Q: The target is dihydroneopterin aldolase: MSISVGLDDYLVHGIHGFYDREHNKPQPFNISVRVDLSSSAEDGQLGSTVDYAKLQEAIDNVVLHSSPTRLLETMAQRISEQIQDSENVKTVFVRIEKPEAPLPHPGGLPYIEYTWNR

The starting binder is a nanobody: QVQLQESGGGLVQPGGSLRLSCAASGSTSNIEYMGWYRQAPGKQREQVATINIDGYAYYADSVKGRFTISRDNAKNTVYLQMNSLKPEDTAVYYCNAYYLVSRPDLDESWGQGTQVTVSS

Computed backbone of the complex, before any changes:
Amino acid sequence: MSISVGLDDYLVHGIHGFYDREHNKPQPFNISVRVDLSSSAEDGQLGSTVDYAKLQEAIDNVVLHSSPTRLLETMAQRISEQIQDSENVKTVFVRIEKPEAPLPHPGGLPYIEYTWNR
Amino acid sequence: QVQLQESGGGLVQPGGSLRLSCAASGSTSNIEYMGWYRQAPGKQREQVATINIDGYAYYADSVKGRFTISRDNAKNTVYLQMNSLKPEDTAVYYCNAYYLVSRPDLDESWGQGTQVTVSS
Repeated sequence: MSISVGLDDYLVHGIHGFYDREHNKPQPFNISVRVDLSSSAEDGQLGSTVDYAKLQEAIDNVVLHSSPTRLLETMAQRISEQIQDSENVKTVFVRIEKPEAPLPHPGGLPYIEYTWNR
Repeated sequence: QVQLQESGGGLVQPGGSLRLSCAASGSTSNIEYMGWYRQAPGKQREQVATINIDGYAYYADSVKGRFTISRDNAKNTVYLQMNSLKPEDTAVYYCNAYYLVSRPDLDESWGQGTQVTVSS
């Protein structure tokens, strides 16, 4: 049995992207994080506390409070790295959506999903 | 709302320097980004430099190494130091700010612009 905790649909604006035209202004990034916990880290206690403020802080630090990055994969990896340091964390899953990404045609929601396992 | 007032534009010779200032007033605690854009006659407005609340900056390739953006959070003011100016830098320079209205909505404000002319 594993217990998962997370934060869904946290939208933060940042200047990140592969193309120079993406650096013209802040764009929204819709970010979801799931953390899977080791069942052995709590002596039989279900619903053990994860600090949801730490999840928000990890996202803010990478998207808002850091230098521009080119790749969503790099953003996701950096978010995961700020969460991974807790001993009971088994898996970190990060999804980053770019709702205003410049695409050749209307429609579609670009995203990446990143998974880290201990 | 955030209001922006630019100053520091003018006429300068090639190779010269200018420093632009942009003072923000109003609801300034919600500003996440400030920056400078420019527009030459007959061209589209282009990004010059943007700075986040922590002082990390991004520059257009055409100005890297010559222009430096900085901010003074106590004065809610952003500066653009422009060195080694070229005739191609001639434009109206606009300050802008991106600020939270209510999460997650980000809105923007623009100054009226200040003319920079680089000419012999």

How does it sit?

A: All structures and binding effects here are predictions, with nothing made or tested. Numbering is sequential along each chain. The binder's CDR1 Tyr33 lies against target His13, Ile15, Pro26 and Leu64, hydrogen-bonding to the His13 backbone. CDR2 covers target Leu64 to Ser67, CDR3 reaches target Tyr10, Leu11, His13, Lys25 and Pro26, and the framework meets target Asn24.

Q: What do the binder substitutions Glu32→Lys, Tyr33→Phe and Tyr56→Ser do?

A: Glu32 rests on target Leu64 beside Tyr33, and CDR2's Tyr56 covers target His65, Ser66 and Ser67. Computed binding drops sharply. No reliable pose emerges, so the charge reversal, lost hydroxyl and lost ring cannot be judged separately.

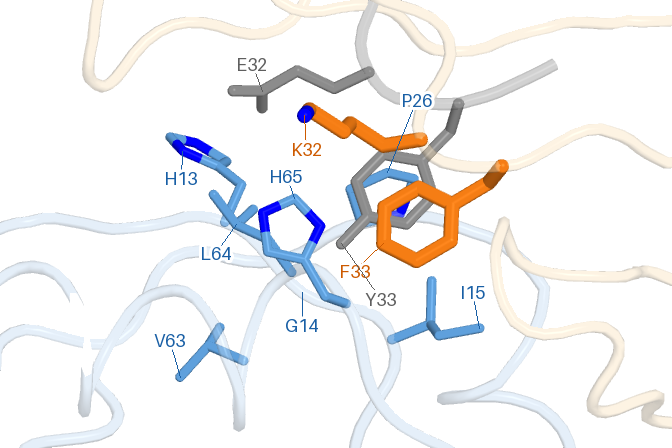
Tyr33→Phe and Glu32→Lys near target His13, Ile15 and Leu64, with old side chains gray, new ones orange and target residues blue. Each close-up shows one of several predicted models, with close polar atoms joined by dashes; the text follows the consensus of the predictions, so the two can differ.

Q: And Tyr33→Pro, Asn52→Val and Tyr56→Arg?

A: Besides the two tyrosines, this replaces CDR2's Asn52, which hydrogen-bonds to the target backbone at Leu64 and Ser66. The candidate ranks far worse. Its placement is uncertain, but valine's side chain cannot make those bonds.

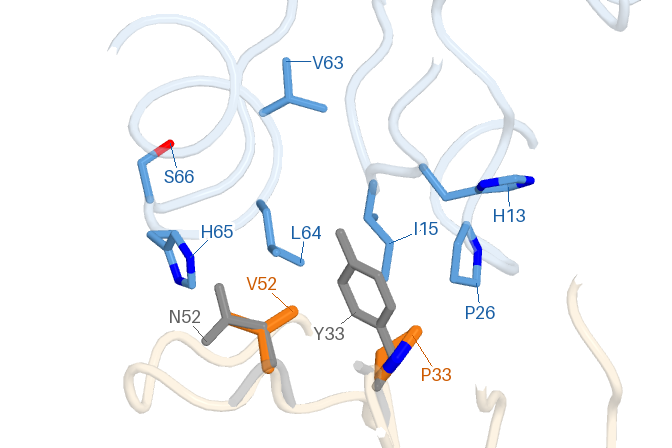
Tyr33→Pro and Asn52→Val, overlaid on the earlier pose, near target Ile15, Leu64 and Ser66.

Q: What about Tyr33→Trp, Asp54→Val and Tyr98→Lys?

A: Tyr33 covers target Ile15, CDR2's Asp54 hydrogen-bonds to target His65, and CDR3's Tyr98 lies on target Lys25 and Pro26. Predicted affinity falls. The pose is unresolved, though the new lysine might repel target Lys25.

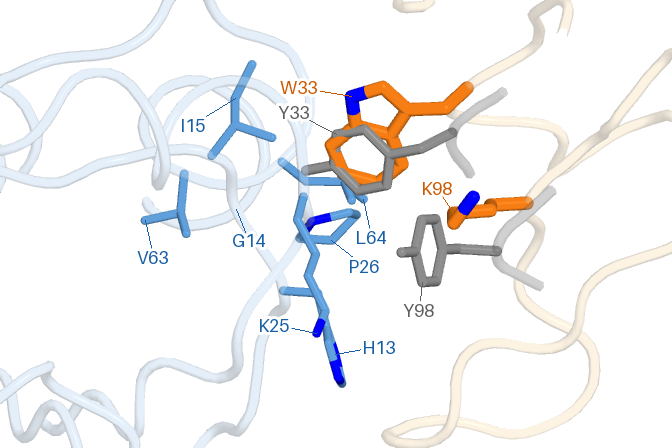
Tyr33→Trp and Tyr98→Lys near target Ile15, Lys25 and Pro26.

Q: How do Glu32→Met, Tyr56→Leu and Leu106→Ile fare?

A: Glu32 touches target Leu64, Tyr56 the target's His65 loop, and CDR3's Leu106 target His13 and Pro26. This is a poorer predicted binder, with no dependable contacts to explain why.

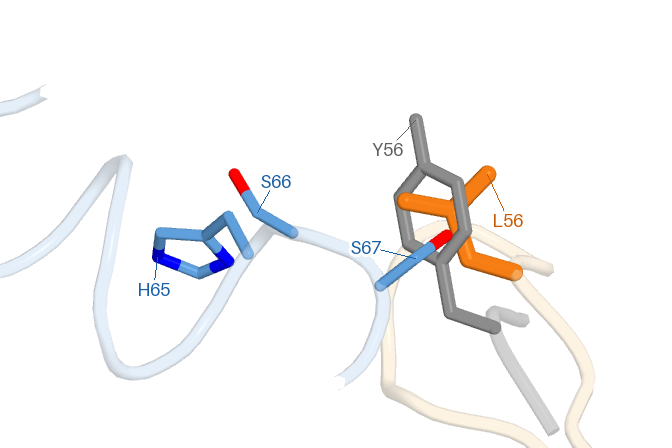
Tyr56→Leu beside target His65, Ser66 and Ser67.

Q: And Tyr33→Leu, Tyr56→Ala and Tyr98→Pro?

A: These rings meet target Ile15, Ser66 and Pro26, respectively. The calculation strongly disfavors the candidate and cannot place it reliably. Proline may distort the strand leading into CDR3.

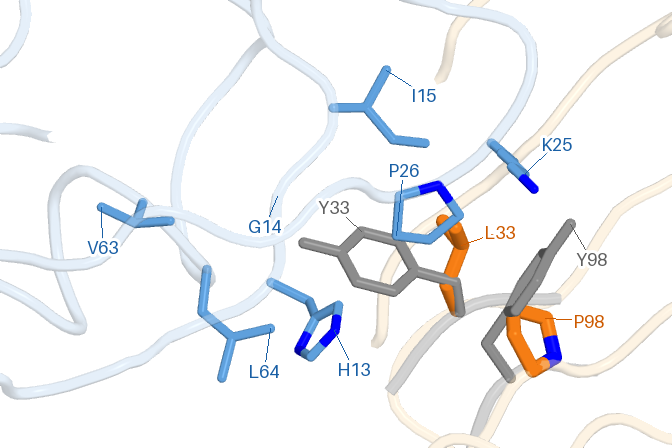
Tyr33→Leu and Tyr98→Pro, overlaid on the earlier pose, near target Ile15, Lys25 and Pro26.

Q: What follows from Ile53→Val, Tyr56→Gln, Tyr58→Leu and Pro104→Asp?

A: In CDR2, Ile53 grazes target His65, Tyr56 covers it, and Tyr58 hydrogen-bonds to target His23. CDR3's Pro104 rests on target Leu11. Computed binding goes down, and the uncertain pose leaves the cause open.

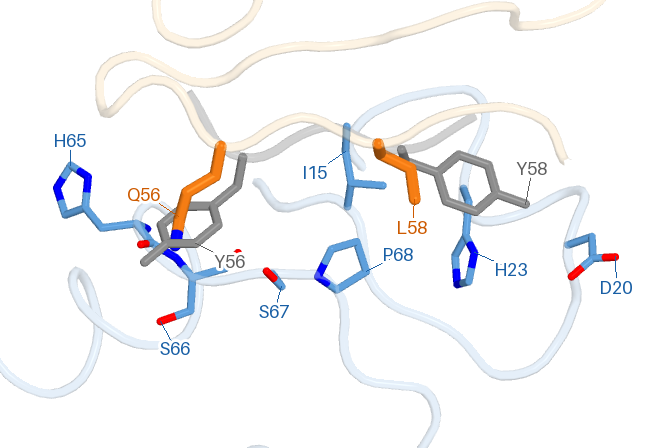
Tyr56→Gln and Tyr58→Leu near target His23, Ser66 and Pro68.

Q: What of Tyr33→Leu, Tyr56→Phe and Tyr58→Thr?

A: The tyrosines contact target Ile15, Ser66 and His23, respectively. Predicted affinity falls steeply. No trustworthy pose forms, though leucine may cover less of the target than Tyr33's ring.

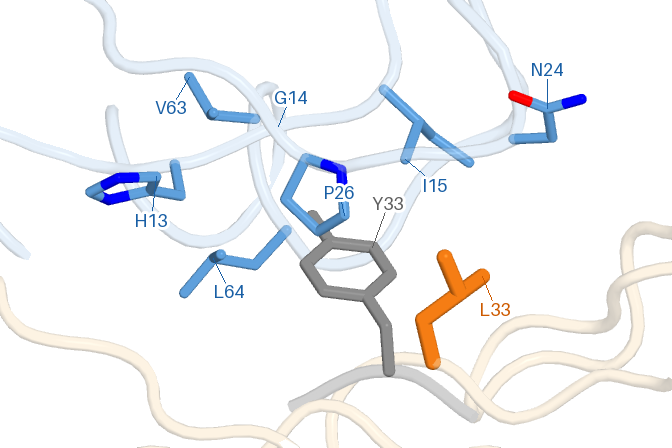
Tyr33→Leu near target His13, Ile15, Pro26 and Leu64.

Q: And Tyr56→Asn, Tyr58→Pro and Pro104→Tyr?

A: The old residues touch target Ser66, His23 and Leu11, respectively. This ranks far worse, with no settled pose. Proline could disrupt the binder's strand at 58.

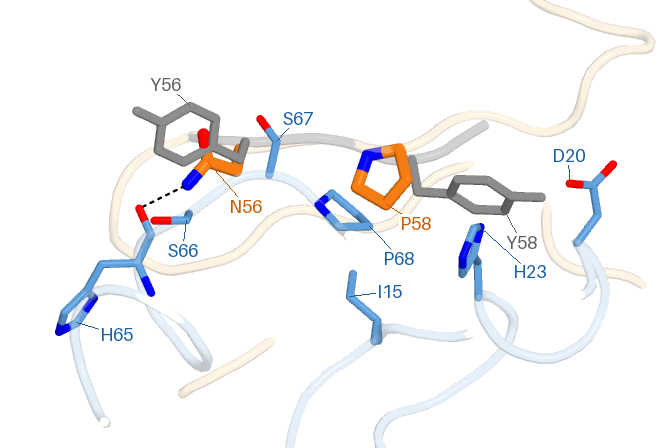
Tyr56→Asn and Tyr58→Pro near target His23, Ser66 and Pro68.

Q: What happens with Glu32→Asp, Tyr56→Ile and Pro104→Gly?

A: Glu32 meets target Leu64, Tyr56 target His65 to Ser67, and Pro104 target Leu11. Computed binding goes up, making this the best design so far. Asp32 keeps its contact, Ile56 rests on target Ser66, and Gly104 makes a backbone hydrogen bond to target His13. Tyr33 no longer packs against target His13, nor Arg103 against target Tyr10. Glycine's flexibility may help CDR3 settle, but no substitution is isolated.

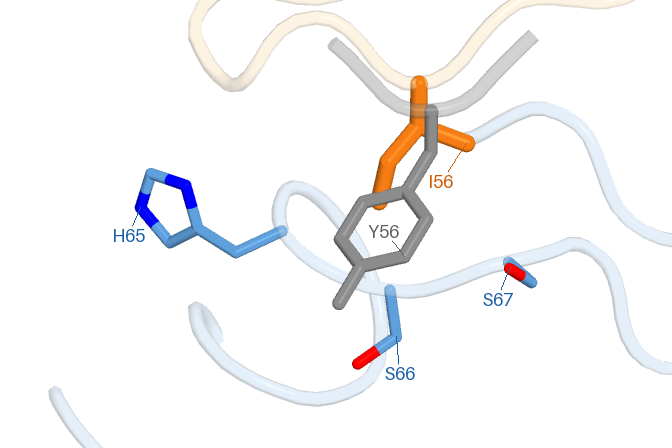
Tyr56→Ile beside target His65, Ser66 and Ser67.

Q: On that design, what about Asp54→Ser, Tyr98→Phe and Leu106→Ala?

A: Asp54 bonds to target His65, Tyr98 touches target Pro26, and Leu106 spans target His13 and Pro26. The result is a much poorer predicted binder. Its pose is unclear, but alanine plausibly leaves a gap.

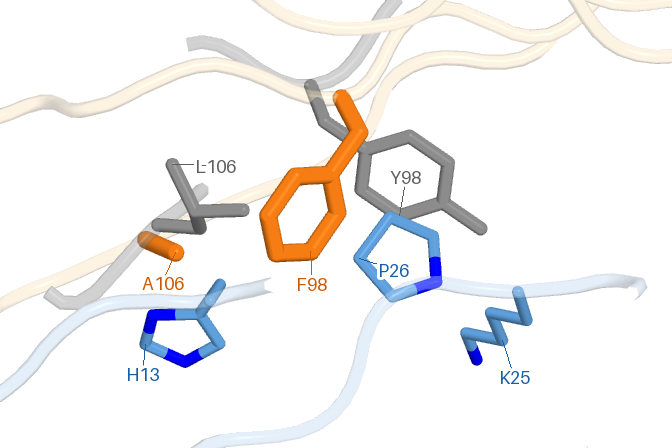
Tyr98→Phe and Leu106→Ala near target His13, Lys25 and Pro26.

Q: And Tyr33→Phe, Asp54→Ala and Tyr98→Leu?

A: Tyr33 hydrogen-bonds to the target's His13 backbone, Asp54 to target His65, and Tyr98 lies on target Pro26. The candidate is strongly disfavored by the calculation. Without a reliable pose, the loss cannot be assigned.

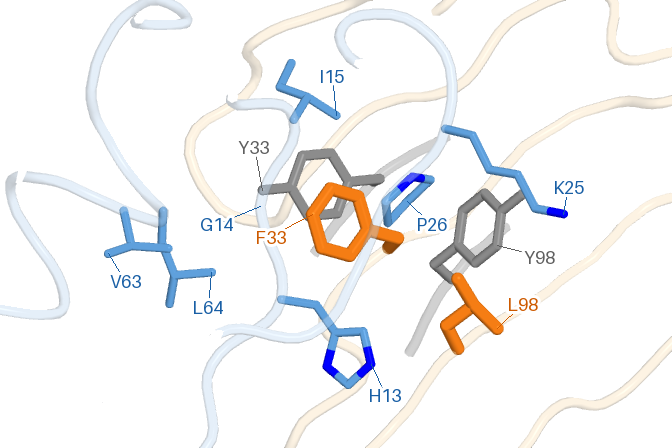
Tyr33→Phe and Tyr98→Leu near target Ile15, Lys25 and Pro26.

Q: How about Tyr33→Leu, Gly104→Ile and Leu106→Ile?

A: All three old residues contact target His13, Gly104 through its own backbone. Computed binding goes far down. The placement is doubtful, though branched isoleucines may restrict CDR3's shape.

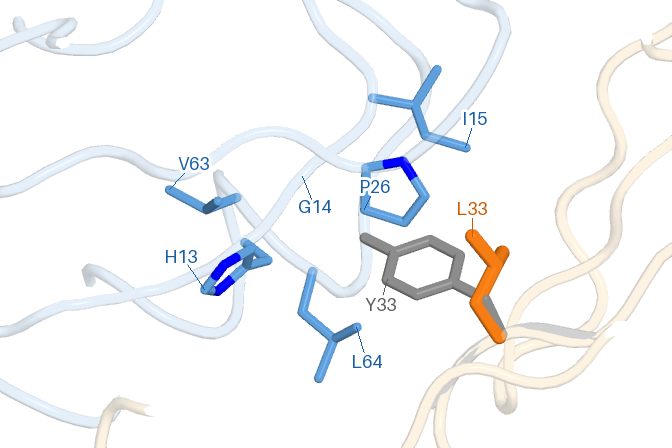
Tyr33→Leu, overlaid on the earlier pose, near target His13, Ile15 and Pro26.

Q: What do Ile53→Arg, Tyr58→Ile and Leu100→Thr do?

A: Ile53 brushes target His65, Tyr58 now lies on target Ile15 and Pro68, and CDR3's Leu100 has no lasting contact. Predicted affinity rises, and this becomes the best design so far. The new residues touch much the same places. Tyr33 moves its hydrogen bond to the target's Ile15 backbone and trades target Leu64 for Gly14, while Tyr98 regains target Lys25. Compact Ile58 may suit its nonpolar patch, though the credit is shared.

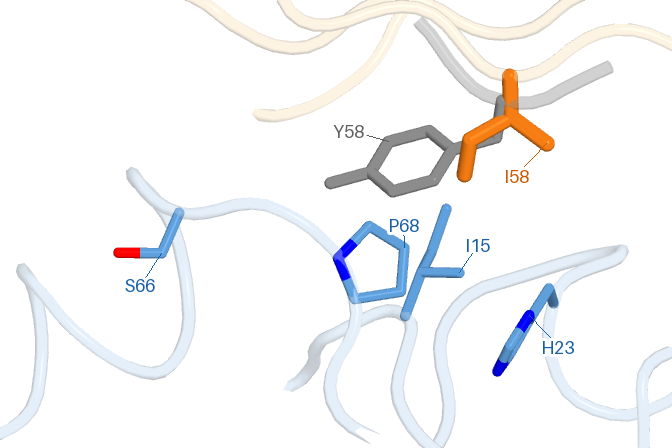
Tyr58→Ile near target Ile15, His23 and Pro68.

Q: From there, what about Asp32→Glu, Tyr33→Phe and Gly104→Pro?

A: Asp32 touches target Leu64, Tyr33 target Gly14, Ile15 and Pro26, and Gly104 target His13. The candidate ranks worse. Glu32 keeps its contact, and Pro104 keeps the backbone bond while adding target Leu11. Phe33 reaches target Leu64 but loses Gly14 and the hydrogen bond. Despite gains elsewhere, Gln47 lets go of target His23 and Tyr98 of target Lys25, which may contribute.

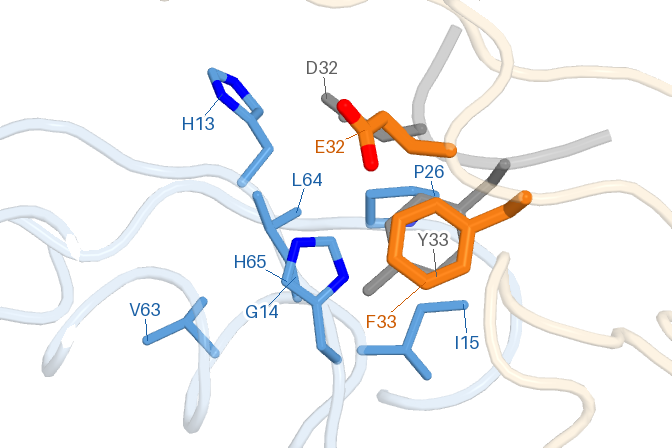
Tyr33→Phe and Asp32→Glu near target Ile15, Pro26 and Leu64.

Q: And Ile58→Ala, Arg103→Gly, Asp105→Pro and Leu106→Phe?

A: Ile58 covers target Ile15 and Pro68, CDR3's Arg103 and Asp105 skim target Leu11, and Leu106 meets target His13 and Pro26. Predicted affinity plunges. Phe106 keeps its partners, but the other three make no stable contact, and Tyr33 and Gln47 lose hydrogen bonds to the target backbone. Alanine is probably too short for the patch at 58.

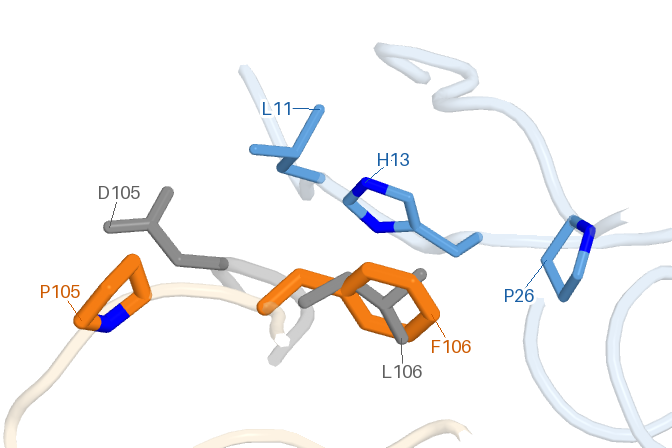
Leu106→Phe and Asp105→Pro near target Leu11, His13 and Pro26.

Q: What comes of Tyr33→Phe, Asp54→Ala, Ser102→Arg and Arg103→Gly?

A: Tyr33 hydrogen-bonds to the target's Ile15 backbone and Asp54 to target His65. CDR3's Ser102 has no regular partner, and Arg103 grazes target Leu11. The calculation favors this candidate, now the best design so far. Phe33 covers target Gly14, Ile15, Pro26 and Leu64, and Ala54 rests on target His65, while Arg102 and Gly103 hold nothing steadily. Thr50 gains target Ile15, and Asn52 gains target His65 and a bond to the Ser66 backbone. Closer packing may offset the lost hydrogen bonds. Phe33, Ala54 and Gly103 also appear in poorer candidates, so context seems to matter.

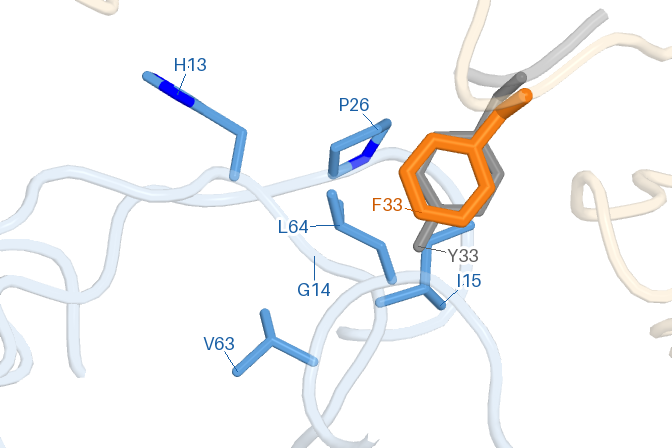
Tyr33→Phe near target Gly14, Ile15, Pro26 and Leu64.

Q: With those kept, what about Thr50→Gln, Ile56→Leu and Ile58→Val?

A: CDR2's Thr50 touches target Ile15, Ile56 target Ser66 and Ser67, and Ile58 target Ile15 and Pro68. Computed binding falls sharply, leaving no credible pose. Longer glutamine may crowd this spot.

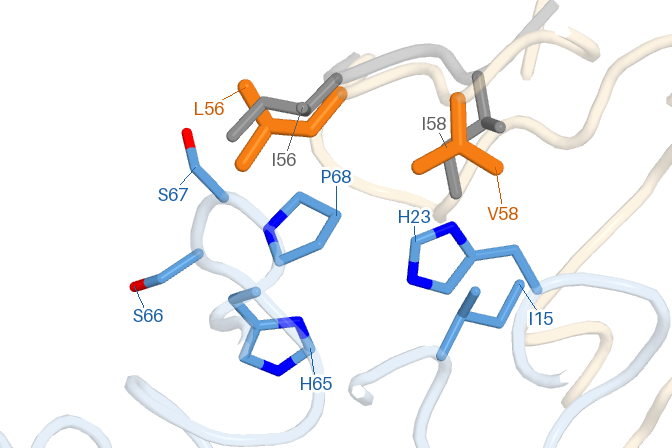
Ile58→Val and Ile56→Leu near target Ile15, Ser66 and Pro68.

Q: And Asp32→Ser, Ile58→Leu and Tyr98→Leu?

A: Asp32 meets target Leu64, Ile58 target Ile15 and Pro68, and Tyr98 target Lys25 and Pro26. This is a far poorer predicted binder. Its pose is unresolved, but every candidate replacing Tyr98 ranks worse, hinting that it matters.

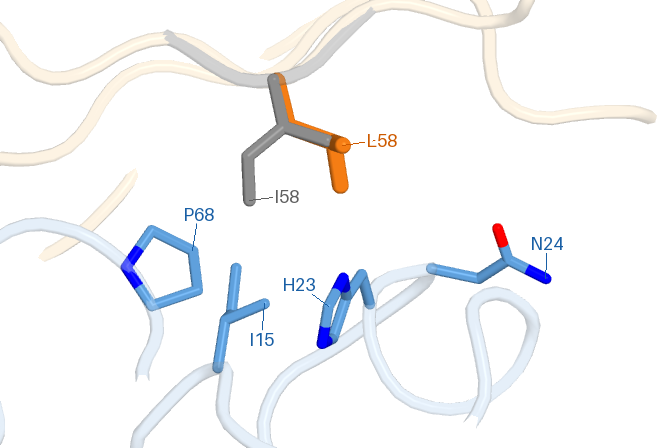
Ile58→Leu, overlaid on the earlier pose, near target Ile15 and Pro68.

Q: Which design is best overall?

A: The one combining Asp32, Phe33, Arg53, Ala54, Ile56, Ile58, Thr100, Arg102, Gly103 and Gly104. It ranks far better than the start, with moderate confidence in its predicted interface.

Its sequence is: QVQLQESGGGLVQPGGSLRLSCAASGSTSNIDFMGWYRQAPGKQREQVATINRAGIAIYADSVKGRFTISRDNAKNTVYLQMNSLKPEDTAVYYCNAYYTVRGGDLDESWGQGTQVTVSS

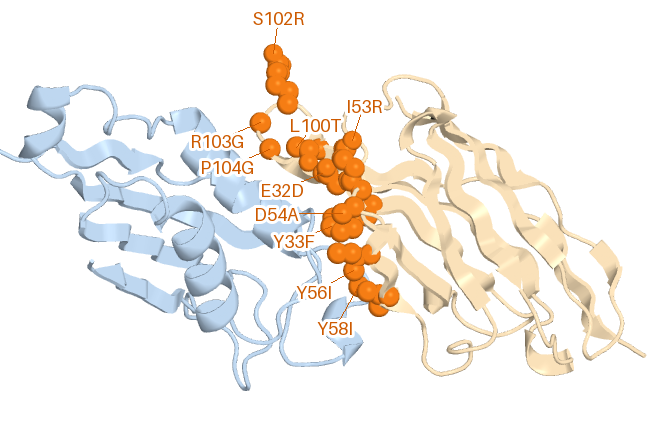
The final complex, with target pale blue, binder pale orange and side chains differing from the start as orange spheres.

Q: What does this target want from a binder?

A: The predictions favor nonpolar cover for target Ile15 and Pro26: phenylalanine or tyrosine at binder position 33, flanked by Thr50, Ile58, Tyr98 and Leu106. They favor Ile56 against target Ser66 and Ser67, Asp32 beside target Leu64, and flexible Gly104 near target His13. Polar Tyr37, Gln47 and Asn52 supply hydrogen bonds to the target backbone.

They disfavor candidates that replace Tyr98 or Leu106, put leucine, proline or tryptophan at 33, or swap the isoleucines at 56 and 58 for even close relatives. Because substitutions always come in groups, each single-position preference remains an inference.